Ranking variants of a minibinder against a Chitinophagaceae methyltransferase

The target is methylated-DNA--protein-cysteine methyltransferase from Chitinophagaceae, possibly a single domain of it, and the binder is an 86-residue minibinder. All structures and binding outcomes here are computed predictions, with no measurements behind them.

Target sequence: MKKPNIQQQTPLDIQSGIPSDVPSDIPTGTPSYTHSIITPVGALTIIGDAQAINELTFKEELPVTHGPLPDTFRLCIEELEAYFAGSLQQFTFPIAQPGTAFQQTVWQQLTMIPYATTISYMQLAKRINNPKSIRAVGTTNGKNRIAIVVPCHRVIGSDGSLTGYAGGIWRKKWLLEHEIKQKFGSLELF

Starting design: MPEFDFDADPADAPIIEADDPQIAALEVVMQYLDAGASRPFEFIVNGRRYRLALEVDGGRRFAVMRPVDTGEPVLRLRLFPDYRPR

The two are predicted to dock like this:
Amino acid sequence: MKKPNIQQQTPLDIQSGIPSDVPSDIPTGTPSYTHSIITPVGALTIIGDAQAINELTFKEELPVTHGPLPDTFRLCIEELEAYFAGSLQQFTFPIAQPGTAFQQTVWQQLTMIPYATTISYMQLAKRINNPKSIRAVGTTNGKNRIAIVVPCHRVIGSDGSLTGYAGGIWRKKWLLEHEIKQKFGSLELF
Amino acid sequence: MPEFDFDADPADAPIIEADDPQIAALEVVMQYLDAGASRPFEFIVNGRRYRLALEVDGGRRFAVMRPVDTGEPVLRLRLFPDYRPR
């Protein structure tokens, strides 16, 4: 049975210089921030804290940003802008999204797919040494909450289909075409 | 997408069934360029035969994909000057 207070611990005093003798159930937590940017593929919402970006998702509504943003957000925004400008192929800001050990394994393998390269769901399942897990791999790819940086858009069906992109197929196609153009040259499709 | 053999004869052209033929085309050209291929390569998407080849026009190198039946390009990528096939 799950203990009820794991997620409900009172804030801990993260800035305490001298411990208090008074008992306290104050939970501690890292402040979470939300910010959105406009991109060629729509509004992109960034959620995270001073340690890492936790979510980078396409949303229809722009959230209101309160207060100054930590340095993790400034780096994230700068690198996303460089990615869309075509001058950045690898992201360096810290990311962390919650998930099972299996999900973390899949998402880690996604980050190893090179810029302007695709692999199939079967190839991804093989890379995690579990080719029987192709359906679970596909589901996990679609549950990725850190778009672009964890490049689930680079995974395609064995038949070349774009199935399974949470941000919509048009965004997946746009991102793939964008990366191809920056890596190889000017692209025309007729 | 299968891993393609870019040295294969046209008689052994791989057959691809794709929901989005443009994405299949992008995948083929990405693998071709990553492999450093320089020989023409034929493949079939949804029953239609295509030929991917490096072409030179006006001193610039292109990767061009053409249906064999019409010869009109469906994908044309003007390569950076520093691209080198292997």
């Amino acid at each position: 049975m799950k203990k009820p207070n794991i997620q409900q611990q009172t804030p801990l005093d993260i800035q305490s210089g001298i411990p208090s003798d008074v008992p306290s159930d104050i939970p501690t937590g890292t402040p979470s921030y939300t910010h959105s940017i406009i991109t060629p593929v729509g509004a992109l919402t960034i959620i995270g804290d001073a340690q890492a970006i936790n979510e980078l998702t396409f949303k229809e509504e722009l959230p209101v940003t309160h207060g100054p943003l930590p340095d993790t957000f400034r780096l994230c925004i700068e690198e996303l802008e460089a990615y869309f400008a075509g001058s950045l192929q690898q992201f360096t800001f810290p990311i962390a999204q919650p998930g099972t050990a299996f999900q973390q394994t899949v998402w880690q393998q996604l980050t190893m797919i090179p810029y302007a390269t695709t692999i199939s769901y079967m190839q991804l399942a093989k890379r995690i040494n579990n080719p029987k897990s192709i359906r679970a791999v596909g589901t996990t790819n679609g549950k990725n909450r850190i778009a672009i940086v964890v490049p689930c858009h680079r995974v395609i069906g064995s038949d070349g289909s774009l199935t399974g992109y949470a941000g919509g197929i048009w965004r997946k196609k746009w991102l793939l075409e964008h990366e191809i153009k920056q890596k190889f040259g000017s692209l025309e499709l007729f | 997408m299968p891993e393609f053999d870019f040295d294969a004869d046209p008689a052994d052209a791989p057959i691809i069934e794709a929901d989005d033929p443009q994405i299949a085309a992008l995948e083929v050209v990405m693998q071709y360029l990553d492999a450093g291929a320089s020989r023409p390569f034929e493949f079939i998407v949804n029953g239609r035969r295509y030929r991917l080849a490096l072409e030179v026009d006006g001193g610039r190198r292109f990767a061009v994909m053409r249906p064999v039946d019409t010869g009109e390009p469906v994908l044309r990528l003007r390569l950076f000057p520093d691209y080198r096939p292997r």

The starting design meets the target mainly through helix 1 and strand 4. On the helix, binder L26 and M30 lie against target I180, and binder L33 against target F184. Binder D20 and D34 form salt bridges with target K173 and K183, respectively. Strand 4 pairs through backbone hydrogen bonds with target S186, E188 and F190, and binder F80, in the following loop, rests along target Q182 to G185. Each candidate is compared with the parent sequence, meaning the best design so far.

1. Problem: Rank R in place of L at position 33 against the parent sequence: which is predicted to bind more strongly? Solution: The parent, by a wide margin. Binder L33, on helix 1, lies against target F184, while the arginine candidate cannot be placed reliably on the target. A long, charged side chain is probably a poor partner for this nonpolar spot.

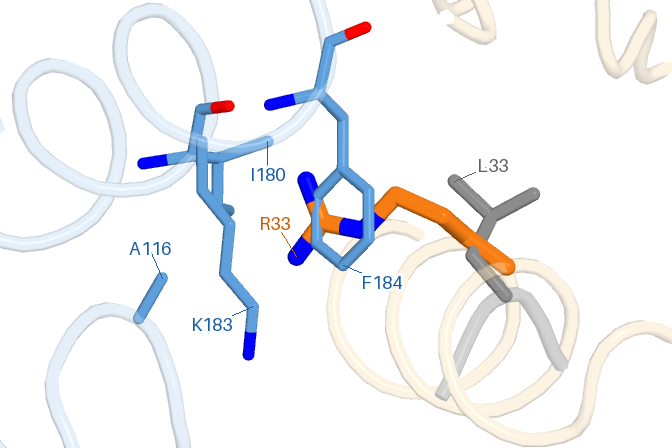
L to R at position 33, overlaid on the parent's pose, with the old side chain gray, the new one orange, and target A116, I180, K183 and F184 blue. Throughout, dashed lines are the polar contacts of just the one model drawn; the description keeps to bonds found in a majority of the models.

2. Problem: Is complex formation favoured or disfavoured by L to G at position 75? Solution: Strongly disfavoured, in the prediction. Binder L75, on strand 4, meets target L187 and L189; with glycine, no dependable binding arrangement emerges. Glycine removes the hydrophobic side chain and loosens the backbone, and either effect could undermine the strand pairing.

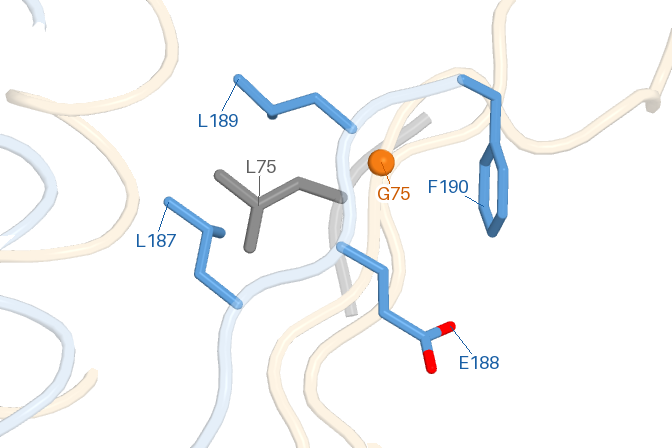
L to G at position 75, with target L187, E188, L189 and F190.

3. Problem: Assume L to F at position 33 is introduced. Is binding predicted to drop? Solution: Yes, steeply. Leucine contacts target F184, but phenylalanine leaves the binder's placement uncertain. Hydrophobicity alone thus seems insufficient here, and the larger, rigid ring may not fit where leucine does.

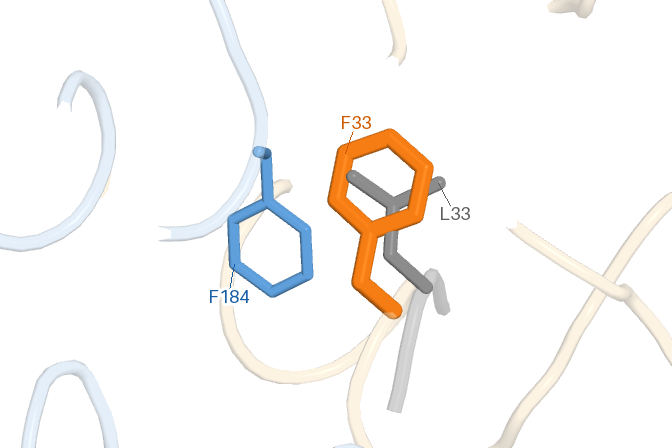
L to F at position 33, beside target F184.

4. Problem: What is the verdict on L to P at position 79: a help, a hindrance, or neither? Solution: A major hindrance to predicted binding. Binder L79, on strand 4, only grazes target F184, so that contact hardly explains why the candidate lacks a convincing complex. Proline has no backbone amide hydrogen and may distort the strand between binder R78 and F80, both of which hydrogen-bond to the target's backbone.

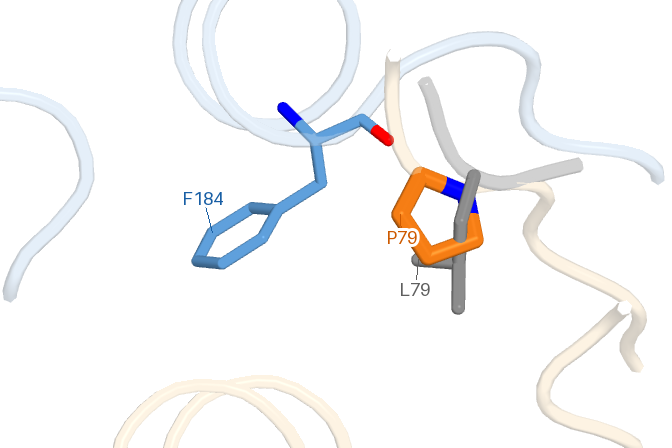
L to P at position 79, near target F184.

5. Problem: Rank L to R at position 26 against the parent sequence: which should bind more strongly? Solution: The parent is predicted to be far stronger. Binder L26, on helix 1, sits among target E177, I180 and L187, and the candidate has no well-defined placement. Although arginine could in principle pair with target E177, the cost of putting a charge among the nonpolar neighbours probably dominates.

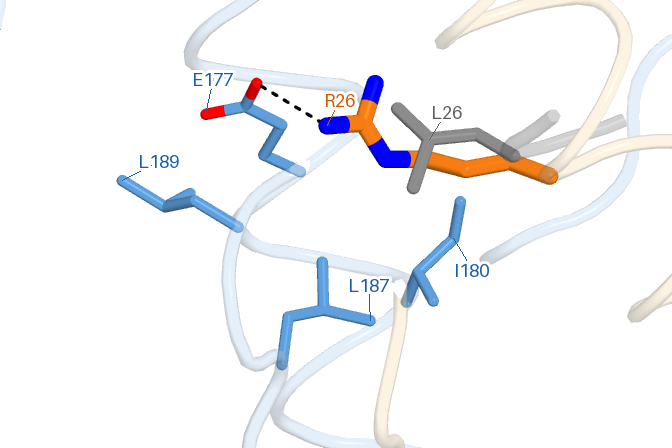
L to R at position 26, with target E177, I180, L187 and L189.

6. Problem: Does L to V at position 33 favour or disfavour complex formation? Solution: Formation is predicted to be disfavoured. Valine keeps the contact with target F184, which binder M30 now also reaches, while binder E27 loses touch with target I156. The loss is milder than with arginine or phenylalanine, suggesting that valine has suitable chemistry but less reach than leucine, or suits the helix less well.

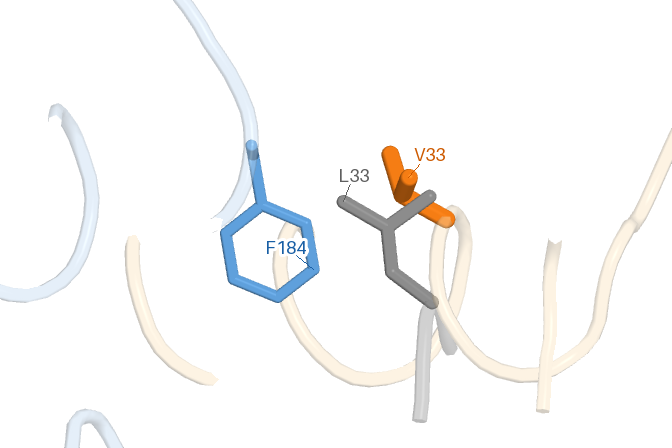
L to V at position 33, beside target F184.

7. Problem: Suppose the edit is L to A at position 33. Is binding predicted to drop? Solution: Yes, by a great deal. The parent's leucine reaches target F184, whereas the alanine candidate yields no trustworthy complex. Alanine suits helices well, so the missing nonpolar bulk is the likelier cause.

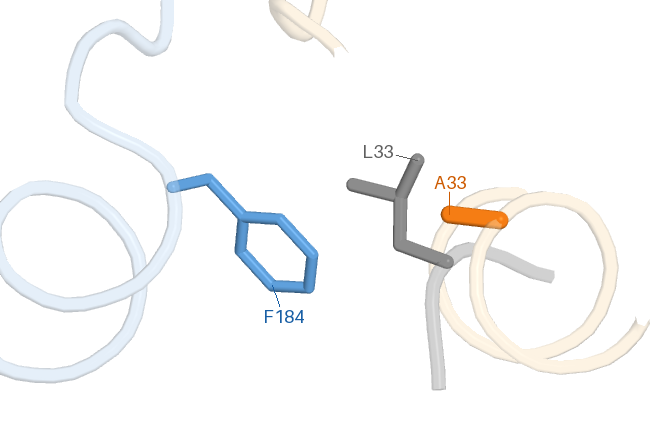
L to A at position 33, beside target F184.

8. Problem: Is M to S at position 30 a help, a hindrance, or neither for binding? Solution: A predicted hindrance. Binder M30 extends from helix 1 to target A116 and I180; with serine, how the binder sits becomes unclear. A short, polar side chain probably cannot cover this hydrophobic patch. The starting design remains the parent sequence.

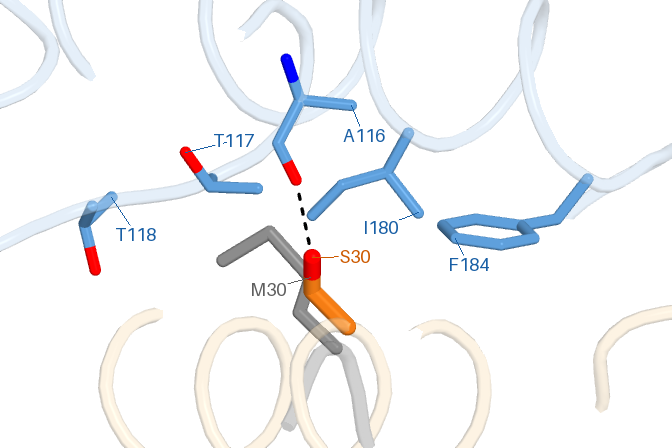
M to S at position 30, with target A116, T117, T118, I180 and F184.

9. Problem: Rank A to I at position 24 against the parent sequence: which is modelled to bind more strongly? Solution: The candidate appears stronger. Binder A24, on helix 1, has no consistent partner, whereas isoleucine reaches target G160. Binder L26 also gains contact with target L189, and binder M30 with target T117. The larger side chain plausibly fills space against the target loop. This edit is carried forward.

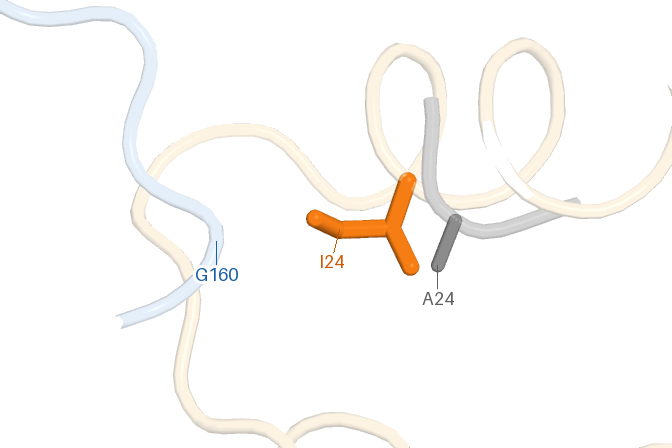
A to I at position 24, near target G160.

10. Problem: Is complex formation favoured or disfavoured by F to H at position 80? Solution: Disfavoured, as computed. Histidine in this binder loop keeps the backbone hydrogen bond to target F184 and still lies against target F184 and G185. It adds a hydrogen bond to the backbone of target Q182, but gives up phenylalanine's packing with target Q182 and K183. Binder L77 also loses target I180 and S186. The new bond apparently does not repay the lost packing.

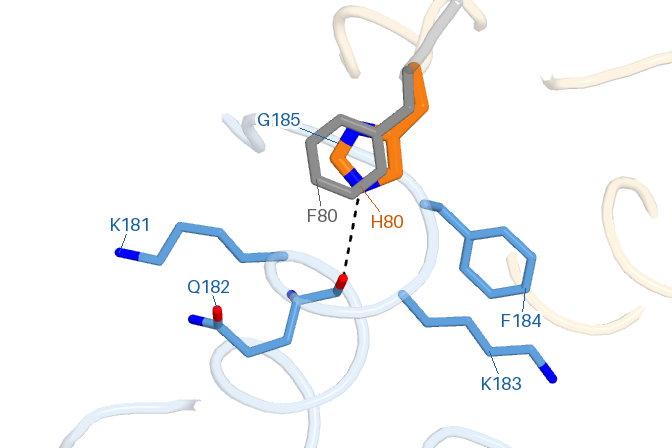
F to H at position 80, with target K181 to G185.

11. Problem: Assume F to Q at position 80 is introduced. Is binding predicted to drop? Solution: Yes, it is predicted to drop. Glutamine makes the same trade as histidine, hydrogen-bonding to the backbone of target Q182 while no longer lying against target Q182 and K183. Binder M30 loses target T117, and binder L77 loses target S186. Both polar replacements suggest that this surface prefers a broad hydrophobic ring.

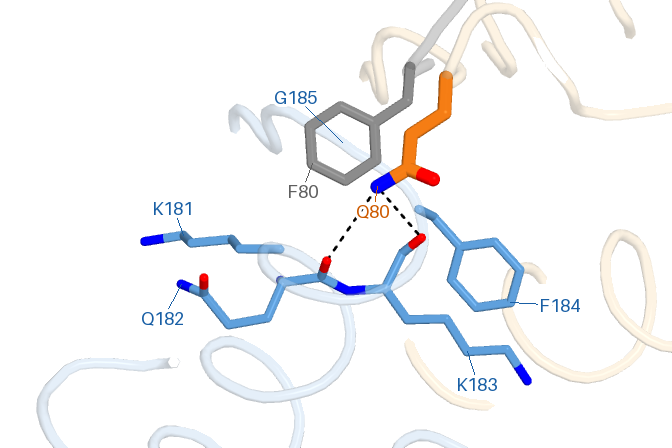
F to Q at position 80, with target K181 to G185.

12. Problem: What is the verdict on D to N at position 34: a help, a hindrance, or neither? Solution: A help to predicted binding. On helix 1, aspartate's salt bridge with target K183 becomes a hydrogen bond. Asparagine also bonds to the backbone of target A116 and touches target F184, although binder M30 loses target T117. An amide can both donate and accept hydrogen bonds, which may suit this site better than a charge. The edit joins the parent sequence.

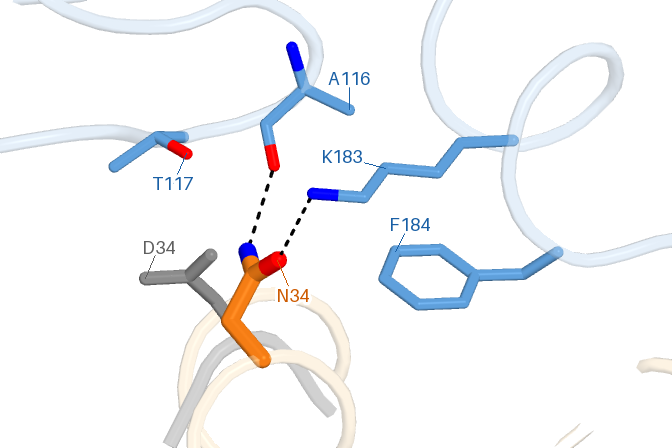
D to N at position 34, with target A116, T117, K183 and F184.

13. Problem: Rank E to A at position 27 against the parent sequence: which is expected to bind more strongly? Solution: The candidate. Alanine, on helix 1, replaces glutamate's hydrogen bond to target T118 with simple packing and keeps the contact with target I156. Binder M30 regains target T117, and binder I23 exchanges target L162 for K172. Binder D19 meets target G160 and is no longer close to the like charge of target D159. A small, neutral residue may let the helix settle with less repulsion nearby. The edit is kept.

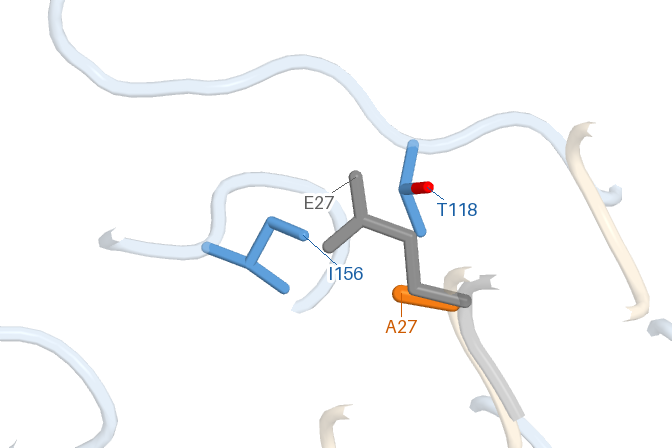
E to A at position 27, with target T118 and I156.

14. Problem: Does D to N at position 20 favour or disfavour complex formation? Solution: Neither; predicted formation is about the same. This loop residue gives up its salt bridge and packing with target K173 and touches target I169 instead. Binder Q22 and I23 gain packing with target K173 and L176, respectively, while binder D19 loses target G160 and binder L77 loses target F184. Gains and losses seem to balance, and the parent keeps D20.

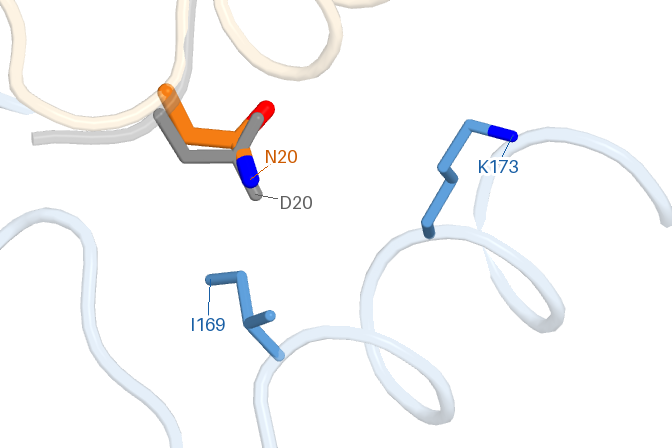
D to N at position 20, with target I169 and K173.

15. Problem: Assume F to L at position 4 and Q to L at position 31 are introduced together. Is binding predicted to drop? Solution: No, it is predicted to rise. Loop position 4 has no consistent target contact with either side chain. On helix 1, binder Q31 hydrogen-bonds to target T118, whereas leucine only brushes target T117 and T118. Binder E17 and D19 gain backbone hydrogen bonds with target S158, binder D19 shifts its packing from target G160 to D159, and binder N34 loses target F184. The new loop bonds may explain the gain, but neither edit can be credited alone. Both are carried forward.

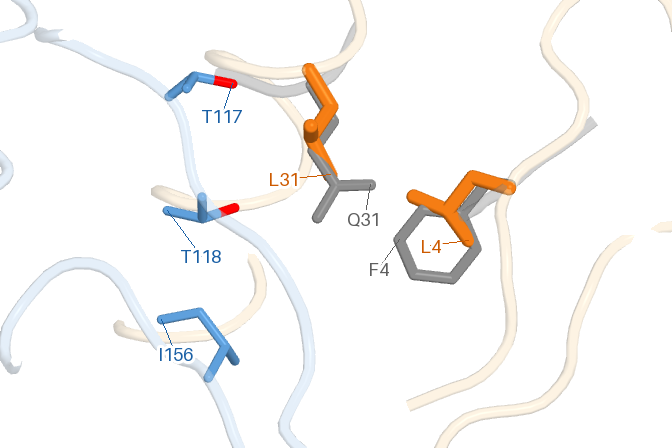
Q to L at position 31 and F to L at position 4, with target T117, T118 and I156.

16. Problem: In the current parent sequence, is F to H at position 80 a help, a hindrance, or neither? Solution: A predicted hindrance, as in candidate 10. Histidine again trades packing with target Q182 and K183 for a hydrogen bond to the Q182 backbone. Binder D19 regains target G160 but loses its packing with target D159 and T163 and its hydrogen bond to the latter; binder N34 regains target F184. The preference for phenylalanine appears to survive the intervening edits.

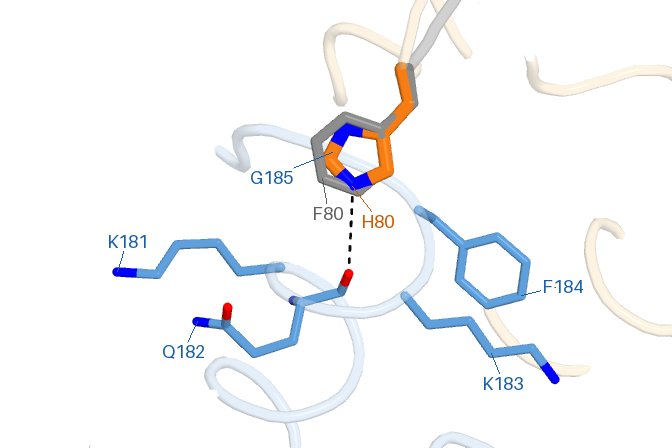
F to H at position 80, alongside target K181 to G185.

17. Problem: Rank I to S at position 16 against the parent sequence: which is predicted to bind more strongly? Solution: The parent. Either residue at this loop position makes only glancing contact with target S158. With serine, however, binder E17 and D19 lose their backbone hydrogen bonds with target S158, and binder D19 loses target D159. Isoleucine may act indirectly, holding the loop in a shape that lets its neighbours bond.

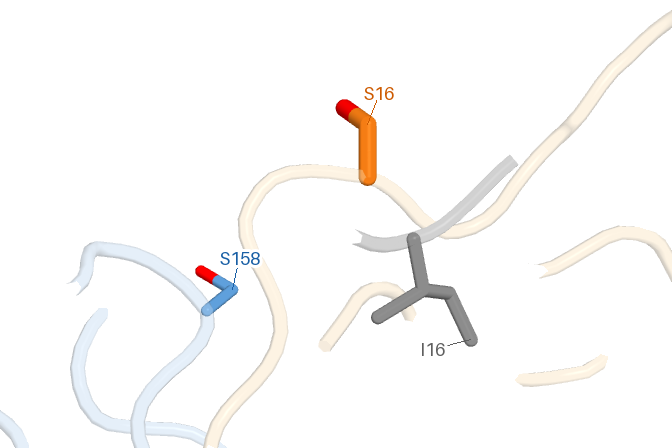
I to S at position 16, near target S158.

The best design overall is candidate 15, whose modelled interface is confident and whose predicted binding is far better than the starting design's. It carries F to L at position 4, A to I at 24, E to A at 27, Q to L at 31 and D to N at 34.

Final design: MPELDFDADPADAPIIEADDPQIIALAVVMLYLNAGASRPFEFIVNGRRYRLALEVDGGRRFAVMRPVDTGEPVLRLRLFPDYRPR

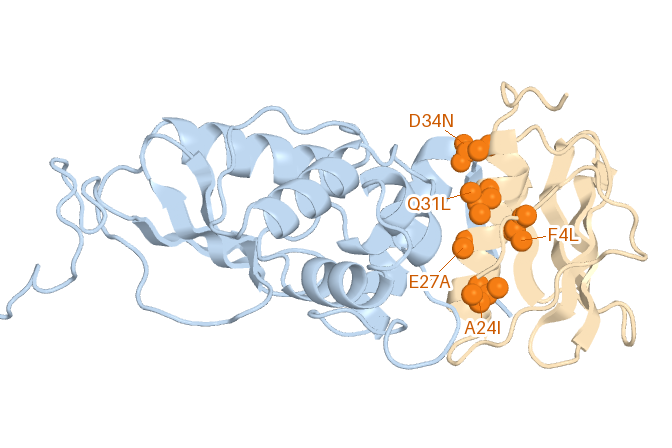
The whole final complex, with the target pale blue, the binder pale orange and side chains that differ from the start as orange spheres.

The predictions favour a binder that covers target I180, F184, L187 and L189 with nonpolar side chains while pairing a strand with target S186 to F190. Binder L26, M30, L33, L75 and F80 carry this interface, with leucine preferred at 33 over every larger or smaller replacement tried. Around that core, they favour isoleucine at binder position 24, a small neutral residue at 27 and an amide at 34; the leucines at 4 and 31 are supported only as a pair. Binder I16 seems to support the loop that bonds to target S158, whereas the charge at binder position 20 appears dispensable. The edits to avoid are arginine at 26 or 33, a shortened side chain at 16, 30, 33 or 75, phenylalanine at 33, proline at 79, and a polar replacement at 80, even one that adds a hydrogen bond.